The starting design was a 93-residue minibinder that sat with its fourth and fifth helices against the strands and loops of a peptidase from Campylobacterales. Structures and binding outcomes alike were computer predictions, with nothing measured.

Target sequence: MNENIITLEYVDVFDNDKQKNISFSKDLVNHNCIKSLFALLVDGESMQPLIKDKSVVIADLSKKQLEDDSIYIIYFENKMWIKKAKFSNDEFNFISINDNFKHLVYKQKDVHVVAKVVLTFTKL

Starting binder: SVSLEELVDRARAFLDGLSKEETEKYVEEFLESPKVKALGVSDIILKNFGDVLRNYKKMTRARFKQHLKVIFGGDLETFEKALNIIIEIKDNQ

The predicted pose of the binder on its target:
């Protein structure tokens, strides 16, 4: 019907882990990455104010090359985390944006970089 | 033709039958098995895979499927192979 719409599934951890859908225009993303998109419901405060709790983020599973100041989904200790990548001293580290969580720093070698965050959707 | 949903259900049924002690032993043996090594995935993927299996009882079906799909980078073929290996190792015990 509407071929300009992407629909992605995500798990709603606040609603008994039900599968939910989010749909948006293909114009919001690079068309090269459409098949590699992944949606994740945010559970936590560490990325405020940029990414609010209960936002849905869209990430590109094909973009694992790290870029300074870009936001990534990383996998660590059986959890998915949303962190900003920071390059310093010839290495990448992953930090939270929220000042209350800046002490939580993860080294690139200790985590699995899953995807680069490209969009966020936030209910107001 | 076995669907991804059926593979997920069968893998979970096997893991459901394990005690905590059995799960730890299973995960150690599973990750060292020739079939798992033949997947050709990185050590950090294998570590994360093992962590999901060890924590299976804390996860719903939806989160189990989501975490494994993410760990394998959206590579559905490898994800399905991994689920089949879980099922096959049970059948050989």
């Amino acid at each position: 019907m509407n071929e300009n719409i992407i629909t992605l599934e995500y798990v709603d951890v606040f609603d008994n882990d039900k599968q939910k859908n989010i749909s948006f225009s293909k114009d919001l993303v690079n068309h090269n990455c459409i098949k590699s998109l992944f949606a994740l419901l945010v559970d936590g405060e560490s990325m405020q104010p940029l990414i609010k709790d209960k936002s849905v983020v869209i990430a590109d599973l094909s973009k694992k090359q790290l870029e300074d100041d870009s936001i990534y989904i990383i996998y660590f200790e059986n959890k998915m985390w949303i962190k900003k990548a920071k390059f310093s001293n010839d290495e990448f580290n992953f930090i939270s944006i929220n000042d209350n969580f800046k002490h939580l720093v993860y080294k690139q070698k200790d985590v699995h970089v899953v995807a680069k965050v490209v969009l966020t959707f936030t209910k107001l | 033709s076995v669907s991804l949903e059926e593979l997920v259900d069968r893998a979970r049924a096997f893991l459901d039958g394990l005690s905590k002690e059995e799960t730890e032993k299973y995960v150690e043996e599973f990750l060292e098995s020739p079939k798992v090594k033949a997947l050709g995935v990185s050590d950090i993927i294998l570590k994360n895979f093992g962590d999901v299996l060890r924590n299976y009882k804390k996860m719903t079906r939806a989160r189990f499927k989501q975490h494994l799909k993410v760990i394998f980078g959206g590579d559905l073929e490898t994800f399905e192979k991994a689920l089949n290996i879980i099922i096959e190792i049970k059948d050989n015990q």

On binder helix 4, I44 rested on target V111 and H112, I45 on H112, N48 on Y75 and N55 on N78. Binder T60, in the connecting loop, hydrogen-bonded to target D17, which also formed a salt bridge with R63 of helix 5. Along that helix, A62, Q66 and V70 covered a hydrophobic patch of target V11, F38, M80 and V114, while binder H67 and I71 met target Y75. All edits below were to the binder.

The first round, I71->Y, was predicted to weaken binding. The tyrosine still packed on target Y75 and added a hydrogen bond to it, but contacts shifted elsewhere, with binder Q66 leaving target F38. The ring may have been too bulky to fit without disturbing its neighbours, and the starting design remained the current lead.

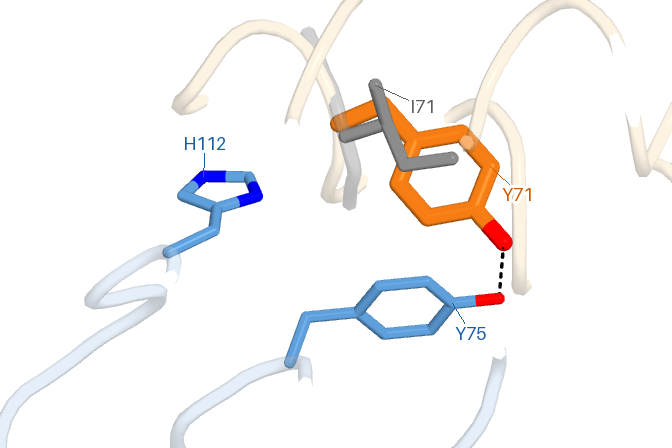
I71->Y beside target Y75 and H112, with the old side chain gray, the new one orange and target residues blue. Only one of the repeated predictions is pictured each time, with dashes for its possible hydrogen bonds; the text counts only contacts that most of the models share.

Round 2 combined N48->Y, R63->K and Q66->S, and predicted affinity stayed about level. The tyrosine kept the contact with target Y75, and lysine preserved the salt bridge to target D17. Serine only grazed target V11, where glutamine had spanned V11, F38 and M80, so that coverage seemed dispensable in this combination.

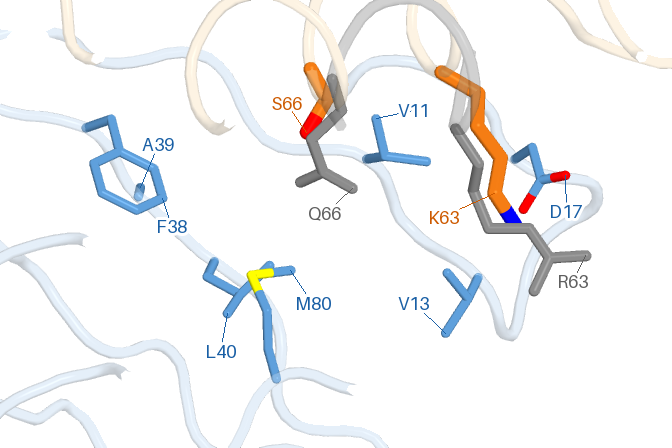
R63->K and Q66->S with target V11, D17, F38 and M80.

With N48->Y alone, in round 3, the modelled interaction got weaker. Residue 48 still lay against target Y75, but binder H67 and I71 both lost their hold on that ring, including the histidine's hydrogen bond. The larger side chain probably displaced them, a cost that the accompanying edits in round 2 had apparently offset.

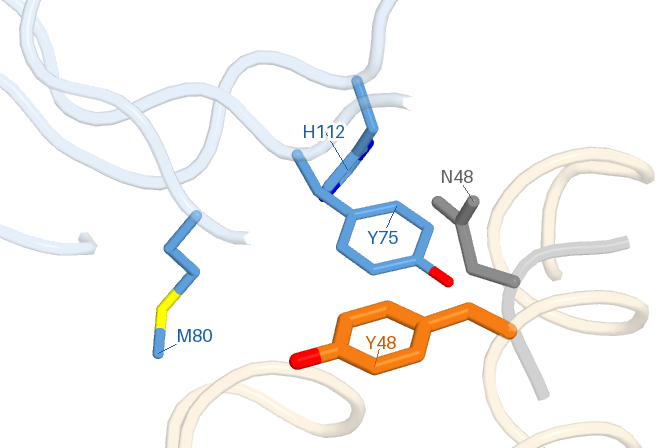
N48->Y near target Y75, M80 and H112.

Round 4 tried H67->L, with little predicted effect. Leucine stayed against target Y75 while giving up the hydrogen bond and the contact with target M80, which suggested that the polar link was not essential.

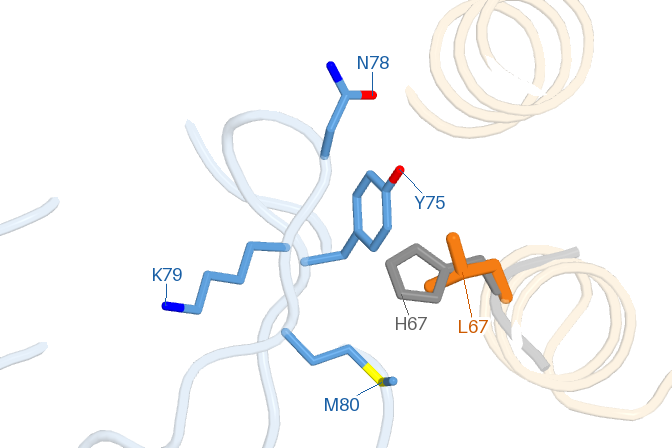
H67->L with target Y75, N78 and M80.

V70->M left predicted affinity essentially unchanged in round 5. Methionine touched the same target residues as valine, F38, M80 and V114. The backbone of binder I71 gained a hydrogen bond to target H112 and binder Q66 lost target F38, perhaps an even trade.

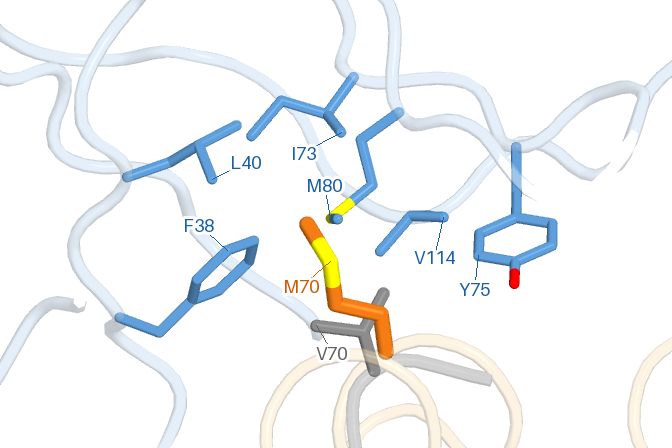
V70->M among target F38, Y75, M80 and V114.

Round 6 brought together M59->L, Q66->I and G74->D, and the predicted effect was neutral. Residue 59 lost its faint touch on target N78, isoleucine kept target V11 and M80 but not F38, and aspartate merely brushed target K35, S36 and L61. New hydrogen bonds from the binder backbone to target H112 brought no net benefit in this company.

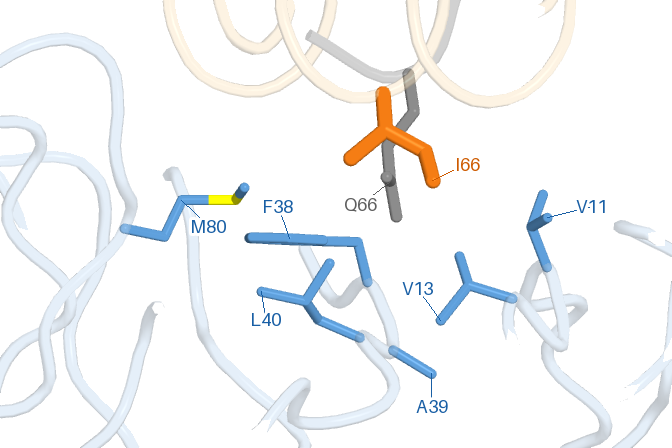
Q66->I facing target V11, F38 and M80.

In round 7, H67->A made no appreciable difference to the modelled interaction. Alanine lost the hydrogen bond and most of the packing on target Y75, along with the contact on M80, while binder K69 picked up target F38. As with leucine, the histidine looked replaceable despite its contacts.

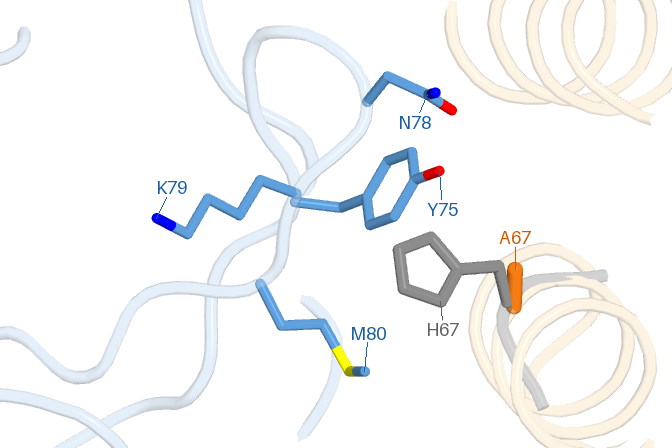
H67->A beside target Y75, N78 and M80.

Round 8, I71->S, was predicted to strengthen binding. Serine gave up the packing on target Y75 and hardly reached H112, but binder V70 now met target Y75. Binder I44 also gained target D110 and A62 gained target Q19, although Q66 lost target F38. With tyrosine unfavourable here and serine favourable, relief of crowding was a plausible explanation. This variant became the current lead.

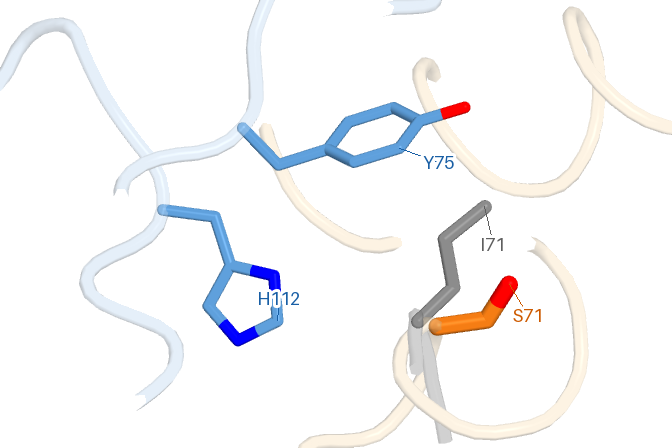
I71->S next to target Y75 and H112.

Predicted affinity was much lower after I44->A in round 9. Isoleucine had stretched across target D110, V111 and H112, whereas alanine reached only V111. No other contacts changed, so the cost most likely came from the nonpolar surface this one side chain had buried.

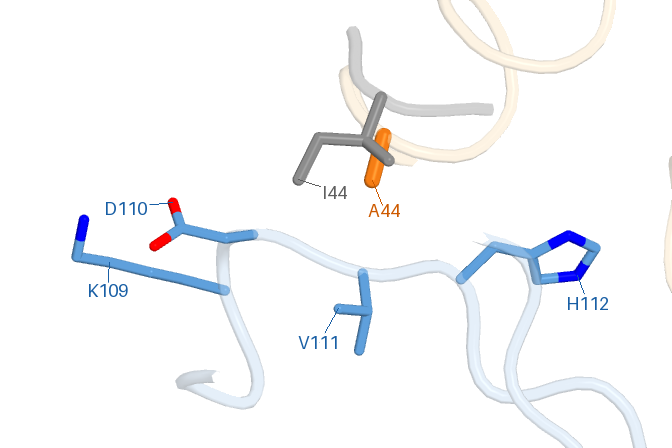
I44->A against target K109, D110, V111 and H112.

Round 10 made the edit D51->Q, and the modelled interaction held steady. Glutamine turned a glancing contact with target N78 into proper packing, but leaning on this polar loop residue seemed to be worth little.

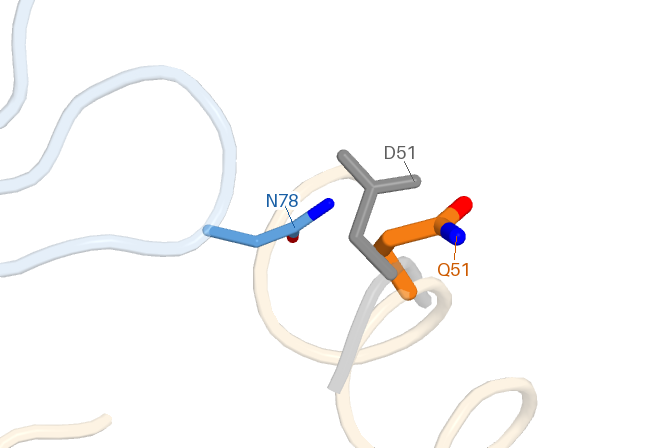
D51->Q beside target N78.

The predicted effect of T60->S, in round 11, was negligible. Serine retained the hydroxyl group and both packed on and hydrogen-bonded to target D17, implying that threonine's methyl group added little.

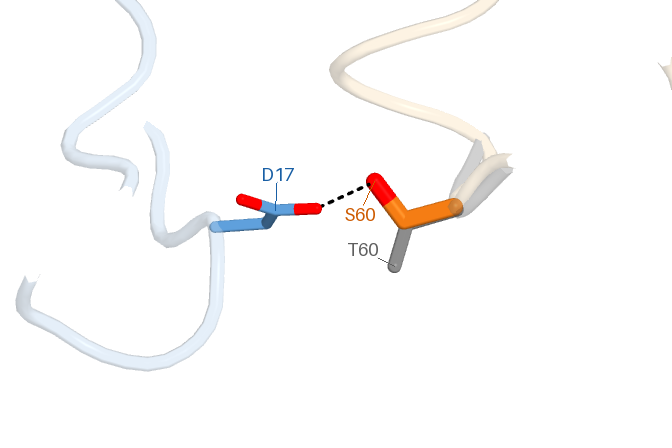
T60->S at target D17.

Round 12 combined D51->A, V52->T and G74->Y, and the modelled interaction got far weaker. Alanine packed on target N78, while threonine lost valine's light touch there and still skimmed Y75. The tyrosine lay on target S36 and L61 and hydrogen-bonded to the backbone of L37. These contacts, mostly gains, did not explain the drop, and no single edit could be blamed.

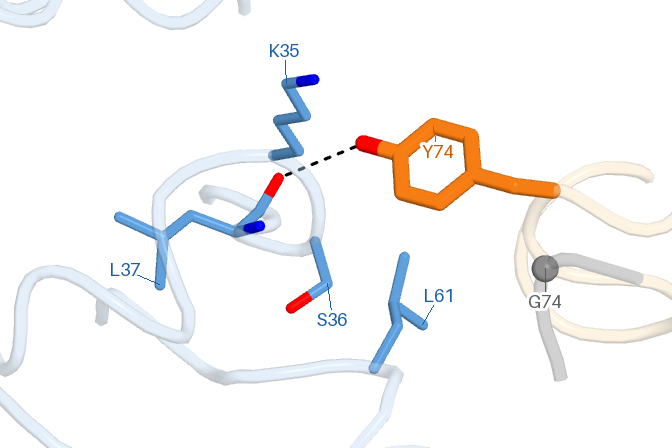
G74->Y with target K35, S36, L37 and L61.

G74->L followed in round 13, and predicted affinity was higher. Where glycine had scarcely reached target L61, leucine settled onto S36, L61 and S62. The backbone at binder positions 70 and 71 also hydrogen-bonded to target H112. Those bonds had appeared without benefit in round 6, so the likelier source of the gain was an aliphatic side chain covering previously unused surface. The current lead now carried S71 and L74.

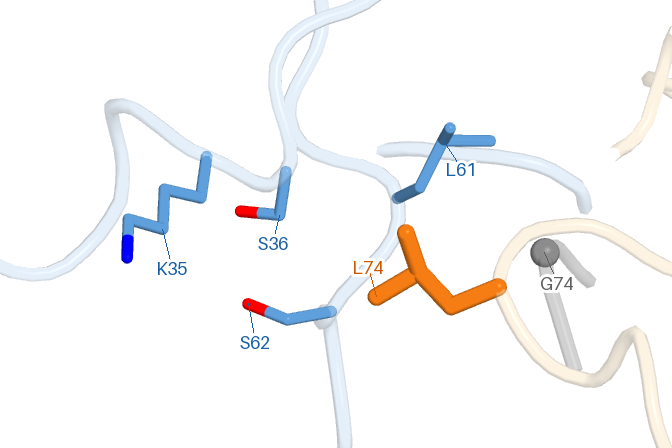
G74->L with target K35, S36, L61 and S62.

In round 14, K69->Q, V70->A and S71->I together had a positive predicted effect. Glutamine kept lysine's contact with target F38. Alanine let go of F38 but held target Y75, M80 and V114, and the restored isoleucine packed on Y75 again, with both backbone bonds to target H112 intact. A smaller residue at 70 may have made room for isoleucine at 71, which would fit round 8, though the edits were not tested separately on this design. All three passed into the current lead.

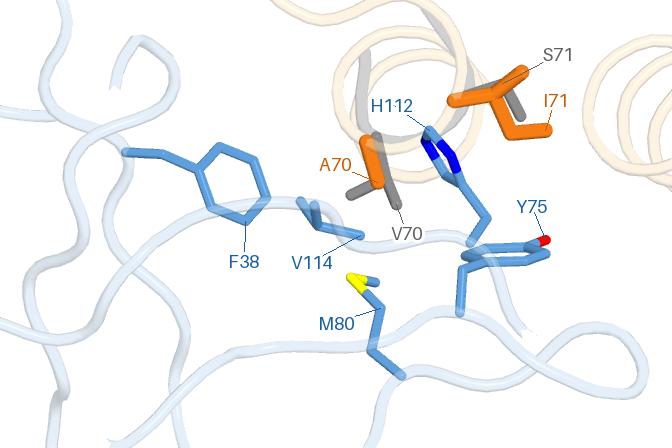
V70->A and S71->I among target F38, Y75, M80, H112 and V114.

Round 15 tested T60->Y, which was predicted to weaken binding. Residue 60 abandoned its packing and hydrogen bond on target D17 and bonded to the backbone of N78 instead, while binder A62 moved from target V11 and Q19 to D17. Since serine had been tolerated, the position appeared to suit a hydroxyl on a short side chain.

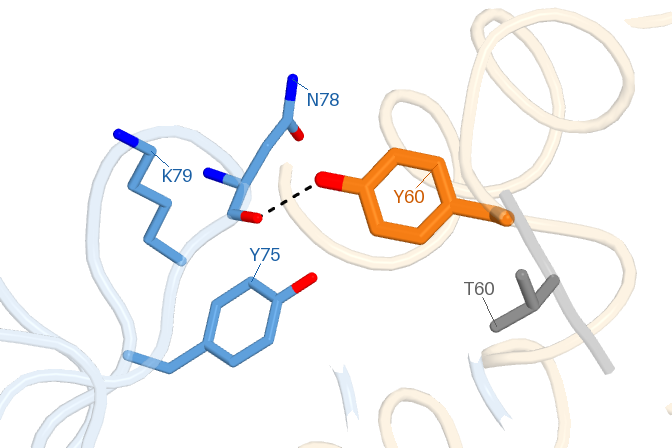
T60->Y near target Y75, N78 and K79, with the old binder laid onto the new pose.

With I45->V, N55->Q and H67->M in round 16, predicted affinity hardly moved. Valine still reached target H112, residue 55 stayed at the fringe of target N78, and methionine packed on target Y75 without histidine's hydrogen bond or its contact with N78. Keeping the main packing was apparently enough.

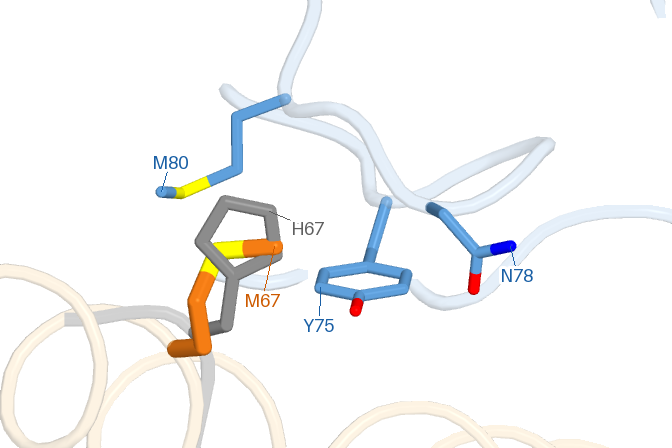
H67->M beside target Y75, N78 and M80.

Round 17 introduced L18->M, T60->S and Q66->N, leaving the modelled interaction about as strong as before. Residue 18 made no lasting contact with the target in either form, and serine again held target D17. The shorter asparagine kept target V11 but fell short of M80, another sign of latitude at position 66.

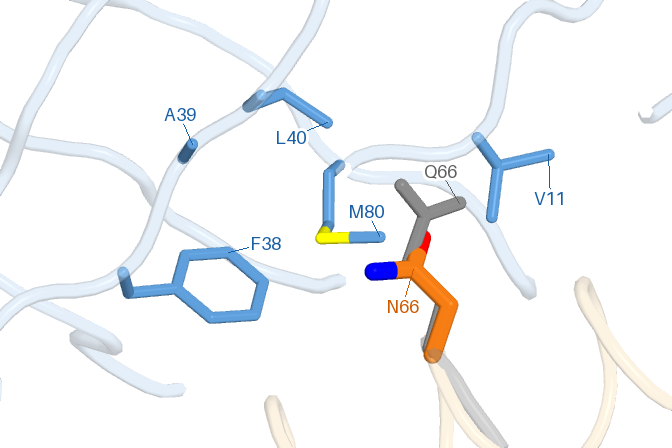
Q66->N facing target V11, F38 and M80.

N55->D, in round 18, was predicted neither to strengthen nor to weaken binding. Aspartate converted a marginal contact with target N78 into a hydrogen bond, whose value may have been cancelled by the cost of stripping water from the charged group.

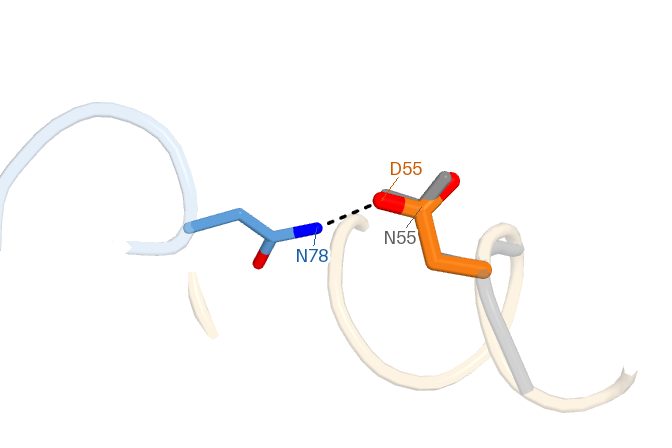
N55->D beside target N78.

The best design overall was the one from round 14. It differed from the start by K69->Q, V70->A and G74->L, position 71 having returned to isoleucine. Its predicted affinity was far higher than that of the start, and its interface was modelled with confidence.

Final binder: SVSLEELVDRARAFLDGLSKEETEKYVEEFLESPKVKALGVSDIILKNFGDVLRNYKKMTRARFKQHLQAIFGLDLETFEKALNIIIEIKDNQ

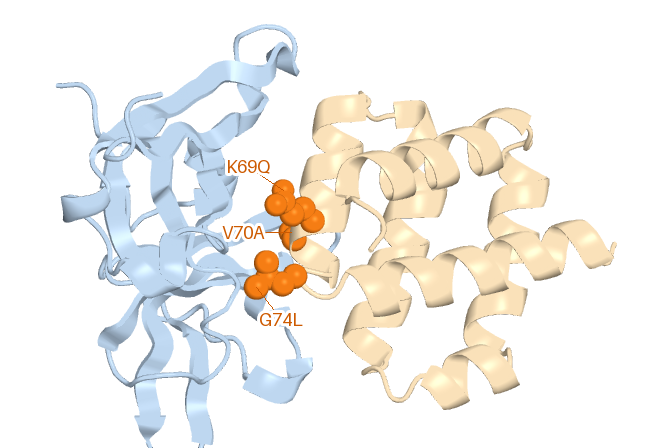
The whole final complex, with the target pale blue, the binder pale orange and side chains that differ from the start shown as orange spheres.

For this target, the predictions favoured a substantial aliphatic side chain at two binder positions: isoleucine at 44, across target D110, V111 and H112, and leucine at 74, on target S36, L61 and S62. Between them, they favoured compact packing around target Y75, M80 and V114, best supplied by binder A70 with I71, their backbone hydrogen-bonded to target H112 and the neighbouring Q69 resting on target F38. Target D17 was well served by threonine or serine at binder position 60, alongside a positive residue at 63, although that charge was never removed to test its worth.

Binder positions 66 and 67 accepted varied side chains, and closer contacts from 51 or 55 to target N78 brought no predicted gain. The changes to avoid were trimming residue 44 to alanine and placing a bulky tyrosine on its own at 48, 60 or 71, as well as the combination of A51, T52 and Y74. Overall, the predictions rewarded nonpolar side chains sized to the available space more reliably than they rewarded extra hydrogen bonds.